Scientist: The binder covers a patch of strands and neighbouring loops on a Rieske (2Fe-2S) iron-sulfur domain protein from Methanosarcinales. It is a nanobody, numbered sequentially along its chain.

Target: MDIKGVQVISAGSWVYVMDEKDLKEESPVSVSVNRTSIMLVKKSGKIYAVSNKCAHMECPLSRGTLDGYTIKCPCHDWIFDIRTGEFLVAKEIKIPVFRCMVSNQKIMIDMEGVKL

Starting design: EVQLQASGGGLVQAGGSLRLSCAASGRLSSSSFMAWFRQAPGKEREFVTAIRLSSDSTSYTDSVKGRFTISRDNAKNTVYLEMNSLKPEDTAVYYCATFDVSGYSTIYPDDPEVYWGQGTQVTVSS

Computed backbone of the complex, before any changes:
Amino acid sequence: MDIKGVQVISAGSWVYVMDEKDLKEESPVSVSVNRTSIMLVKKSGKIYAVSNKCAHMECPLSRGTLDGYTIKCPCHDWIFDIRTGEFLVAKEIKIPVFRCMVSNQKIMIDMEGVKL
Amino acid sequence: EVQLQASGGGLVQAGGSLRLSCAASGRLSSSSFMAWFRQAPGKEREFVTAIRLSSDSTSYTDSVKGRFTISRDNAKNTVYLEMNSLKPEDTAVYYCATFDVSGYSTIYPDDPEVYWGQGTQVTVSS
Repeated sequence: MDIKGVQVISAGSWVYVMDEKDLKEESPVSVSVNRTSIMLVKKSGKIYAVSNKCAHMECPLSRGTLDGYTIKCPCHDWIFDIRTGEFLVAKEIKIPVFRCMVSNQKIMIDMEGVKL
Repeated sequence: EVQLQASGGGLVQAGGSLRLSCAASGRLSSSSFMAWFRQAPGKEREFVTAIRLSSDSTSYTDSVKGRFTISRDNAKNTVYLEMNSLKPEDTAVYYCATFDVSGYSTIYPDDPEVYWGQGTQVTVSS
């Protein structure tokens, strides 16, 4: 229903961002959707989408180091789980996680419910 | 356990309109979408539109924006697709689907977590 004082960002729920063939395994990329920087990572055939802004100082996570299912921020070594967005040291600190769908070889991201 | 029944397809002239319905039986979670996909002969099934059940927010593939409208009747557990200004390239079998987005991994149409209804043929003649 109406959520007073809160505006849901709505550019449509599923937004096309790139073709699946262009996302290489374990090579993070950043995309920009409605002024939101999102890191995409393909790992073991699955695609993960998280905010590209580190929770500490907003450094771009896509420039960090991927190890397994974690991404280490290039600036101050904060480490986040790409599946949950959780900061490993204190799990109550989370970066936004986005759902993905692949249809007809196109990656789409569900942008609803995320506000930055 | 969720069953989807799509109906309303038919033959229509270019520029015409058609309304599809998809009735769901069974329980749908609030974190689910109901969606329409279409498949033209010899092509992969492609996303057309979806509506989020928790908020009624919608999304559309570019080729149908401004022409197609998804809506739902929560009391009847039914979604509708109003198709206007139809073009021959809209000719396809239209499928309704539902899928849950509470997980963290990518959704593919062939995943077992995606539930499909029977298709309904839409044919747009010149």

What kind of evidence do we have?

Colleague: Every structure and every effect on binding comes from computation, with nothing measured in the lab.

Scientist: What does S105Y do, in the binder's CDR3 loop?

Colleague: The mutant is a much poorer predicted binder than the start. Serine only grazes the target's K46 and C100, and with tyrosine no reliable pose emerges. There may be no room for a ring.

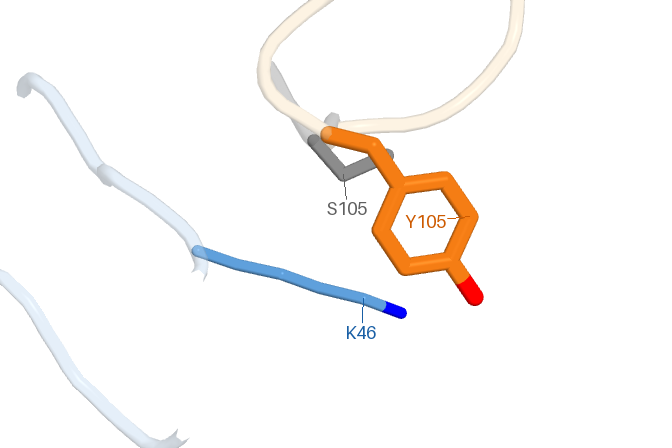
S105Y near target K46, with the old side chain gray, the new one orange and target residues blue. Only one of the repeated predictions is pictured each time, with dashes for its possible hydrogen bonds; a bond that most other predictions lack is treated as absent in the text.

Scientist: And Y104Q, next door?

Colleague: It is predicted to bind more tightly and becomes the running best. Tyrosine lies against target R83, T84 and V97. Glutamine stays against R83 and hydrogen-bonds to its backbone, which may be worth more than the ring's broader contact.

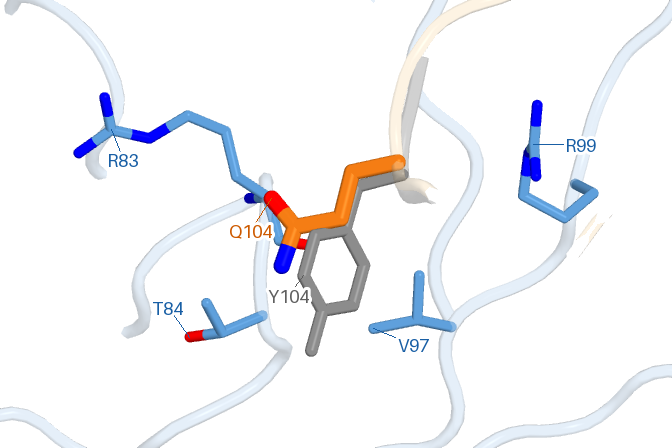
Y104Q with target R83, T84, V97 and R99.

Scientist: What about G103Y, also in CDR3?

Colleague: Predicted binding is weaker than for the running best. Glycine's backbone hydrogen-bonds to target R99, whereas tyrosine merely brushes R83, V97 and R99. In this loop, the ring seems to cost a bond and return little.

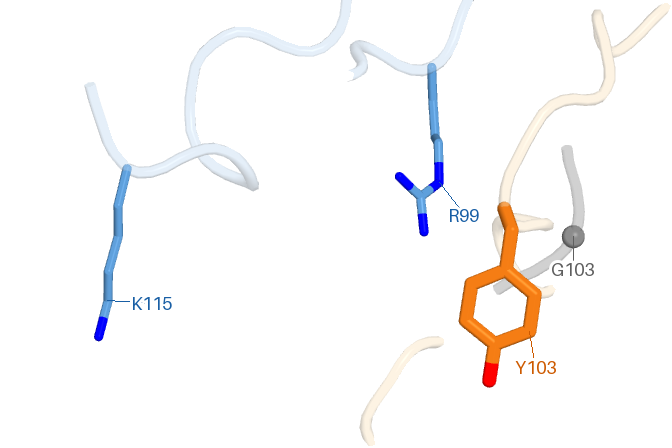
G103Y with target R99 and K115.

Scientist: How does F33S fare, in CDR1?

Colleague: It is a poorer predicted binder. Phenylalanine rests on target S13 and W14, while serine makes no lasting contact, and the binder's V101 leaves W14 too. The tryptophan probably needs that hydrophobic cover.

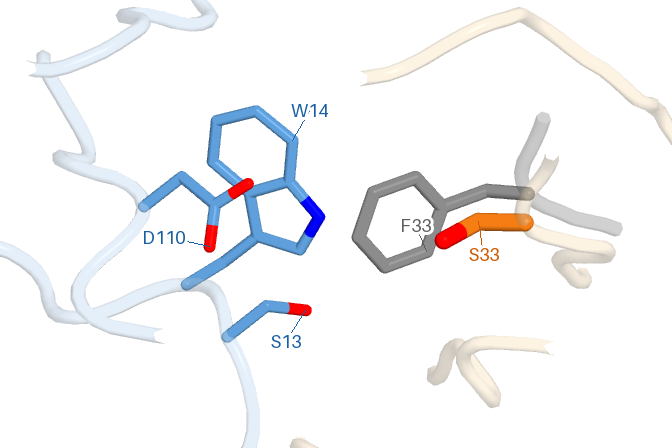
F33S with target S13, W14 and D110.

Scientist: What happens with Y108R, in CDR3?

Colleague: This mutant is a better predicted binder, so the running best now carries Y104Q+Y108R. Both side chains lie against target V102 and hydrogen-bond to the backbone of G45. Arginine also turns a hydrogen bond with the helix residue E20 into a salt bridge, and that charge pairing plausibly explains the gain.

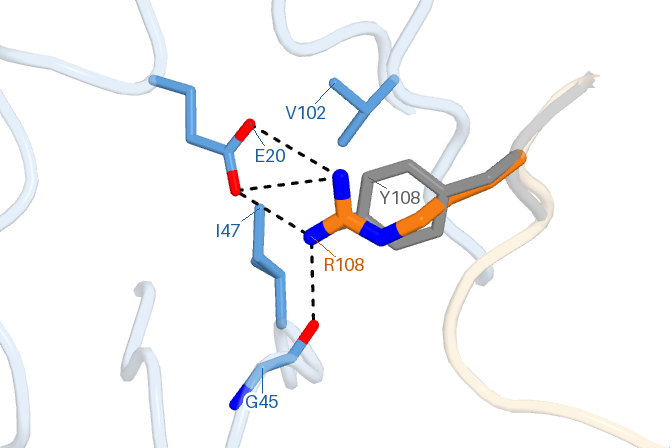
Y108R with target E20, G45, I47 and V102.

Scientist: And V101Y, in the same loop?

Colleague: It is predicted to bind more weakly. Valine nestles against target W14 and R99, with its backbone hydrogen-bonded to R99. Tyrosine only skims R99 and D110, and binder residues 102 and 104 lose their backbone bonds to R99. The larger ring apparently displaces this stretch.

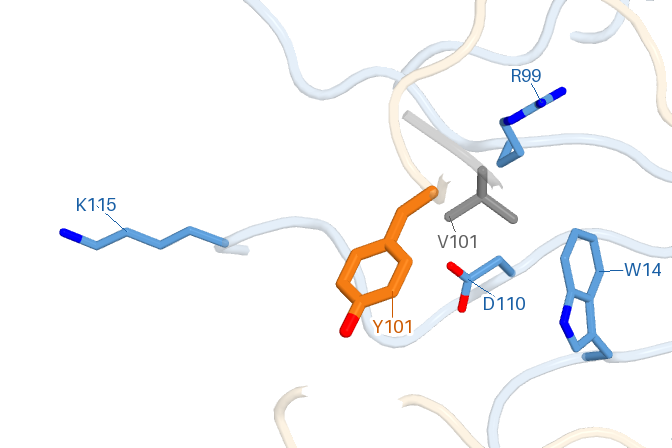
V101Y with target W14, R99, D110 and K115.

Scientist: What does R108L give?

Colleague: A much poorer predicted binder. Leucine can form neither the salt bridge to target E20 nor the side-chain hydrogen bond to G45, and it also loses hold of V102. Farther away, the binder's T58 loses its backbone pairing with target S13.

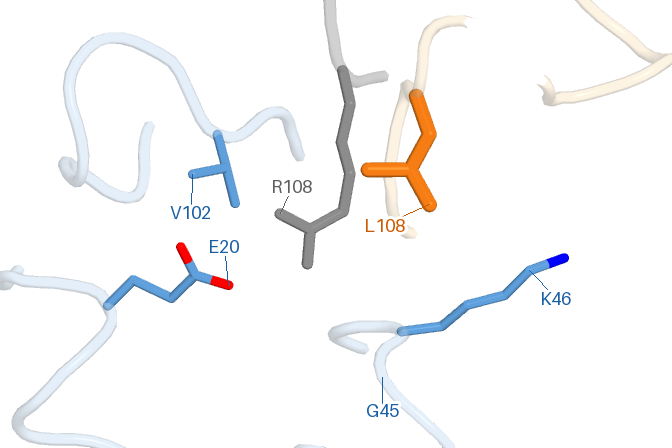
R108L with target E20, G45, K46 and V102.

Scientist: How about G103P?

Colleague: The mutant is predicted to bind more weakly. In the running best this glycine has no persistent contact, and proline just grazes target V97, F98 and R99. However, binder Q104 loses its backbone bond to R99, and binder S105 loses its bond to target I47. Proline's rigid backbone may bend the loop unfavourably.

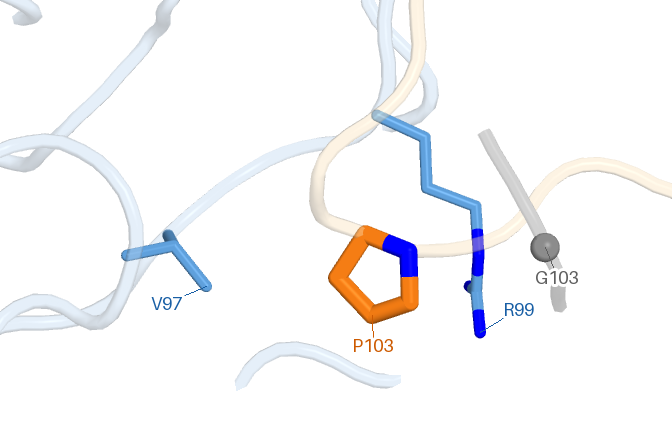
G103P with target V97 and R99, the old binder laid onto the new pose.

Scientist: And T106L, further along CDR3?

Colleague: Predicted binding is far weaker. Threonine hydrogen-bonds to the backbone of target I47. Leucine has no hydroxyl and instead presses against I47, C100, M101 and V102, while binder contacts with target S13 and W14 slip. A small polar group seems to fit better than hydrophobic bulk.

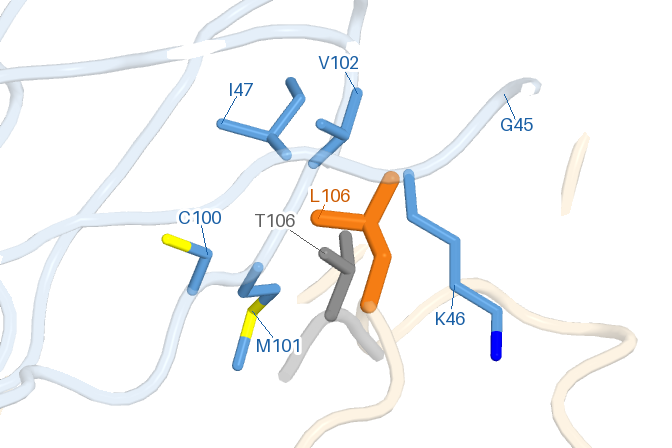
T106L with target G45, K46, I47, C100, M101 and V102.

Scientist: What comes of I107L, beside it?

Colleague: Predicted binding is about the same, and isoleucine stays. Either residue lies against target M101 and pairs its backbone with C100 and V102. Those main-chain bonds presumably care little about where the side chain branches.

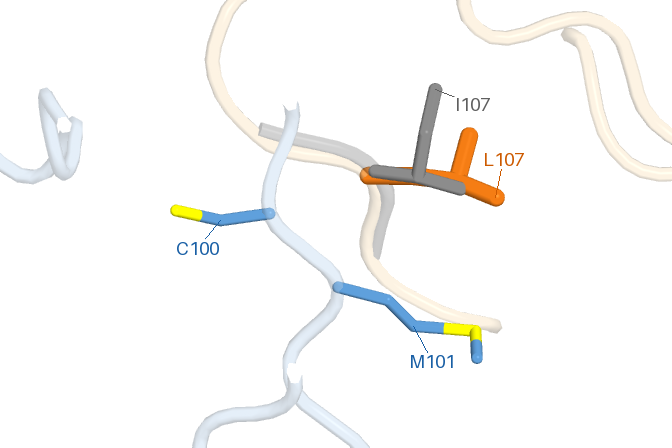
I107L with target C100 and M101.

Scientist: And P109W, later in CDR3?

Colleague: It is predicted to bind much more weakly. Both residues make only glancing contact with target V102, so the local contacts don't explain the drop. Proline may help hold the loop's shape.

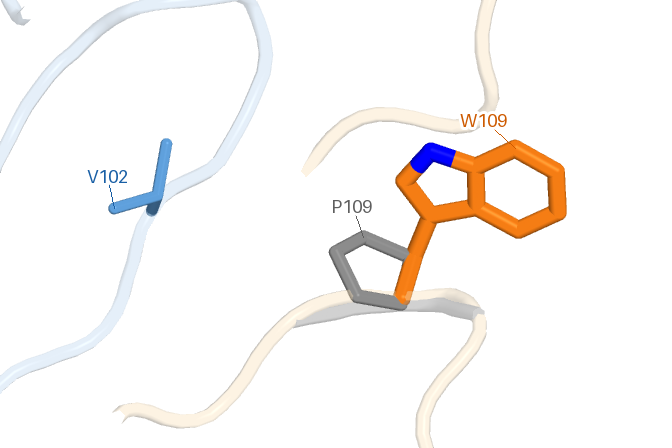
P109W with target V102.

Scientist: What does R108N do?

Colleague: It makes a far poorer predicted binder. Arginine's contacts with target E20, G45 and V102 all disappear. Asparagine is polar but short and neutral. Since tyrosine reaches these partners and leucine doesn't, the site appears to need length and a hydrogen-bonding tip, preferably a positive one.

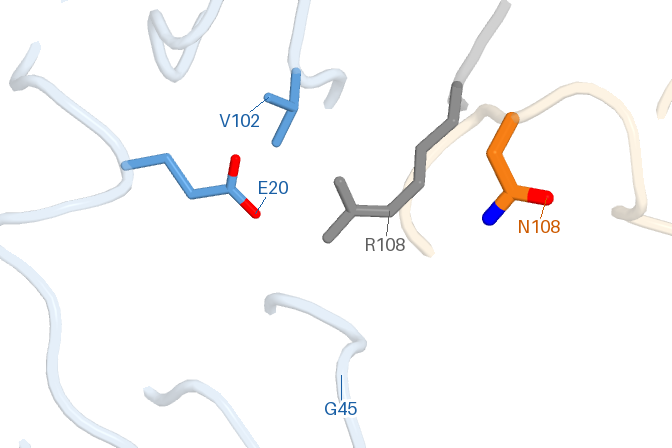
R108N with target E20, G45 and V102.

Scientist: How does S59R fare, in CDR2?

Colleague: It is predicted to bind far more weakly. Serine tucks against target G12, S13 and W14 and hydrogen-bonds to the W14 backbone. With arginine the complex has no dependable pose, perhaps because such a close fit excludes a long side chain.

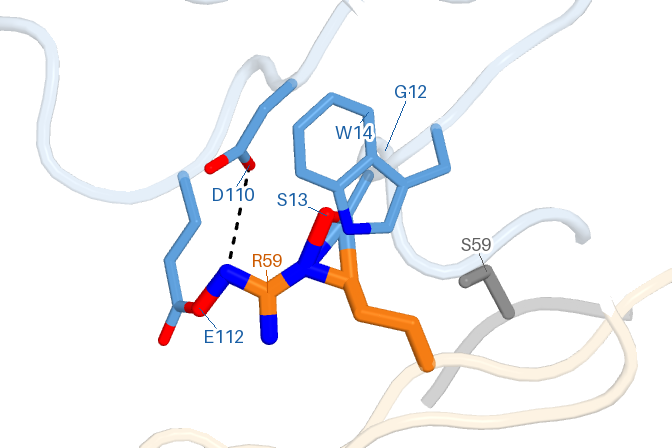
S59R with target G12, S13, W14, D110 and E112.

Scientist: What about S55D+G103Y+Q104G, spanning CDR2 and CDR3?

Colleague: The mutant is predicted to bind more tightly and becomes the running best. Where glycine had no stable contact, Y103 hydrogen-bonds to target R99 and E112 and lies against R99 and V114. Position 104 gives up bonds to target K46 and R99 for backbone pairing with F98. At 55, a serine that grazed target E112 becomes a like charge beside it.

Scientist: But G103Y alone gave weaker predicted binding.

Colleague: It did, with glutamine next door. A flexible glycine at 104 may let the ring settle, but the edits come together, so none can take the credit alone.

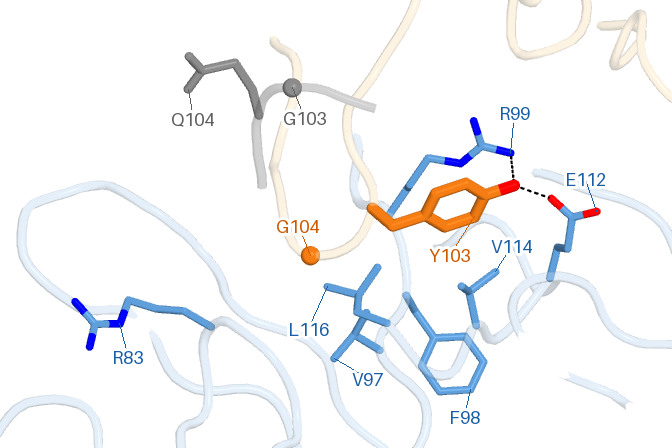
G103Y+Q104G with target R83, F98, R99, E112 and V114, the old binder laid onto the new pose.

Scientist: From there, what does Y103D do?

Colleague: It is a poorer predicted binder. Aspartate forms a salt bridge with target R99 but gives up tyrosine's bond to E112 and its contact with V114. Binder F33 also leaves target R99 and D110. The charge pair seems not to repay those losses.

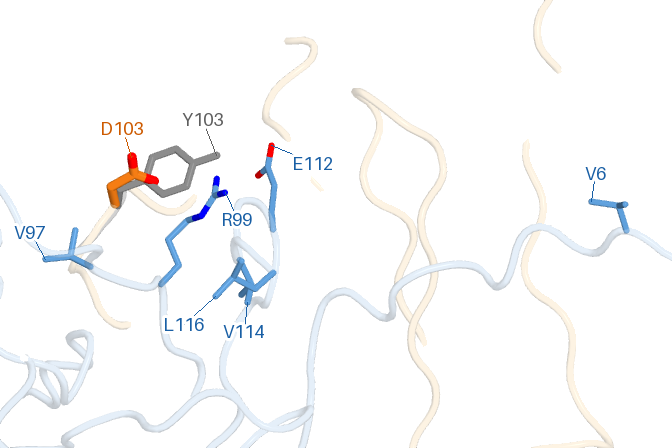
Y103D with target V97, R99, E112 and V114.

Scientist: And A50F, in CDR2?

Colleague: Predicted binding weakens sharply. Alanine lightly touches target S13 and W14, and the phenylalanine mutant has no trustworthy pose. Another ring probably overcrowds the space around the tryptophan.

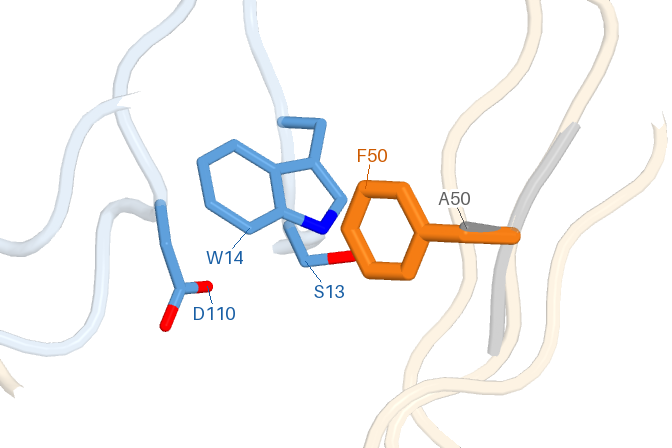
A50F with target S13, W14 and D110, the mutant laid onto the earlier design's pose.

Scientist: What happens with D55R?

Colleague: It is predicted to bind more weakly, even though a like-charge approach to target E112 becomes a salt bridge. Binder Y103 loses its own bond to E112, and binder T58 its backbone pairing with target S13. Arginine may be competing for a glutamate that is already well used.

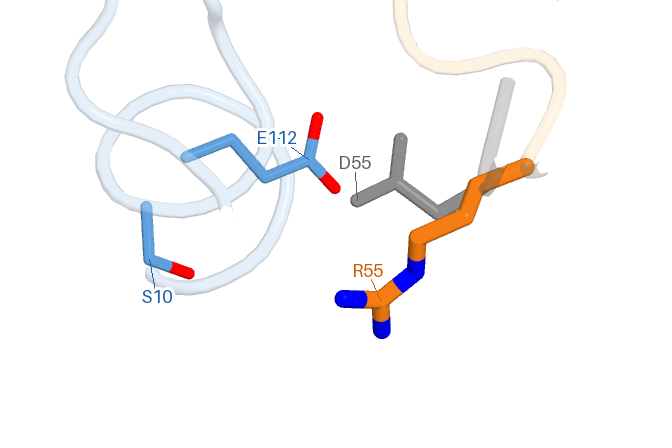
D55R with target S10 and E112.

Scientist: And F33L+A50G+F99S, across the CDRs?

Colleague: That is a much poorer predicted binder, with no reliable pose. In the running best, binder F33 rests on target W14, R99 and D110, binder F99 on W14 and M101, and binder A50 grazes S13 and W14. Shrinking them all probably hollows out the cradle around W14, though their shares can't be separated.

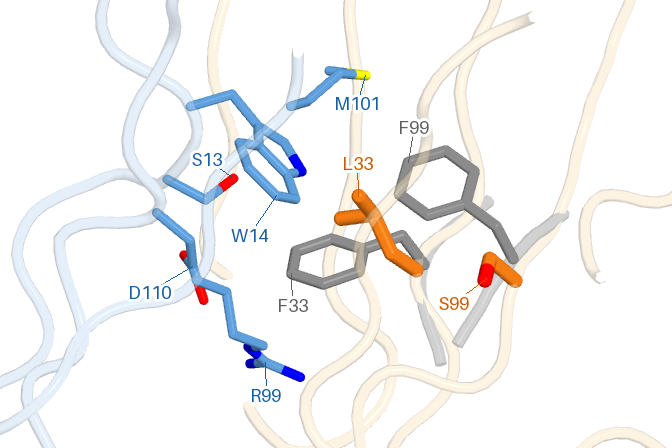
F33L+F99S with target S13, W14, R99, M101 and D110, the mutant laid onto the earlier design's pose.

Scientist: Which design is best overall?

Colleague: The one carrying S55D+G103Y+Y104G+Y108R relative to the start. It is a far better predicted binder, with a confidently modelled interface.

Final design: EVQLQASGGGLVQAGGSLRLSCAASGRLSSSSFMAWFRQAPGKEREFVTAIRLSDDSTSYTDSVKGRFTISRDNAKNTVYLEMNSLKPEDTAVYYCATFDVSYGSTIRPDDPEVYWGQGTQVTVSS

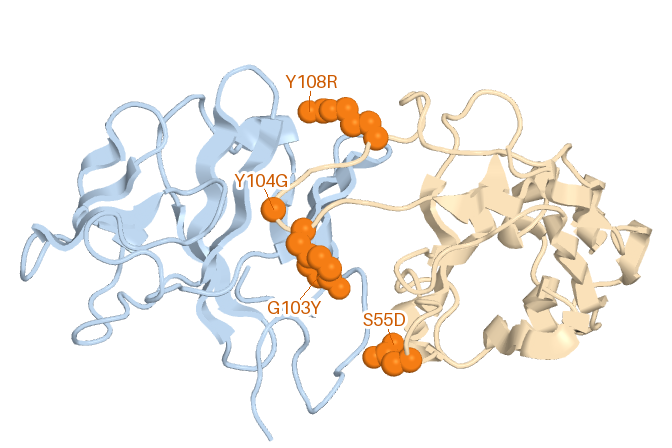
The final complex, target pale blue and binder pale orange, with side chains that differ from the start as orange spheres.

Scientist: So what does this target want from a binder?

Colleague: The predictions favor aromatic cover for target W14, supplied by binder F33, F99 and framework F47, with small residues at 50 and 59 and a compact valine at 101. They favor a CDR3 whose backbone pairs with the target strand at F98, C100 and V102. That loop does best with serine at 105, threonine's hydroxyl at 106, isoleucine or leucine at 107 and proline at 109.

On either side, binder R108 reaches target E20, and binder R52 pairs with target D110 and E112. Tyrosine at 103 links target R99 and E112 when accompanied by G104 and D55.

The predictions argue against added bulk in close-fitting spots, proline at 103 and shorter neutral residues at 108. A new salt bridge is also no assured gain: at 55 and 103 it comes with lost contacts and weaker predicted binding.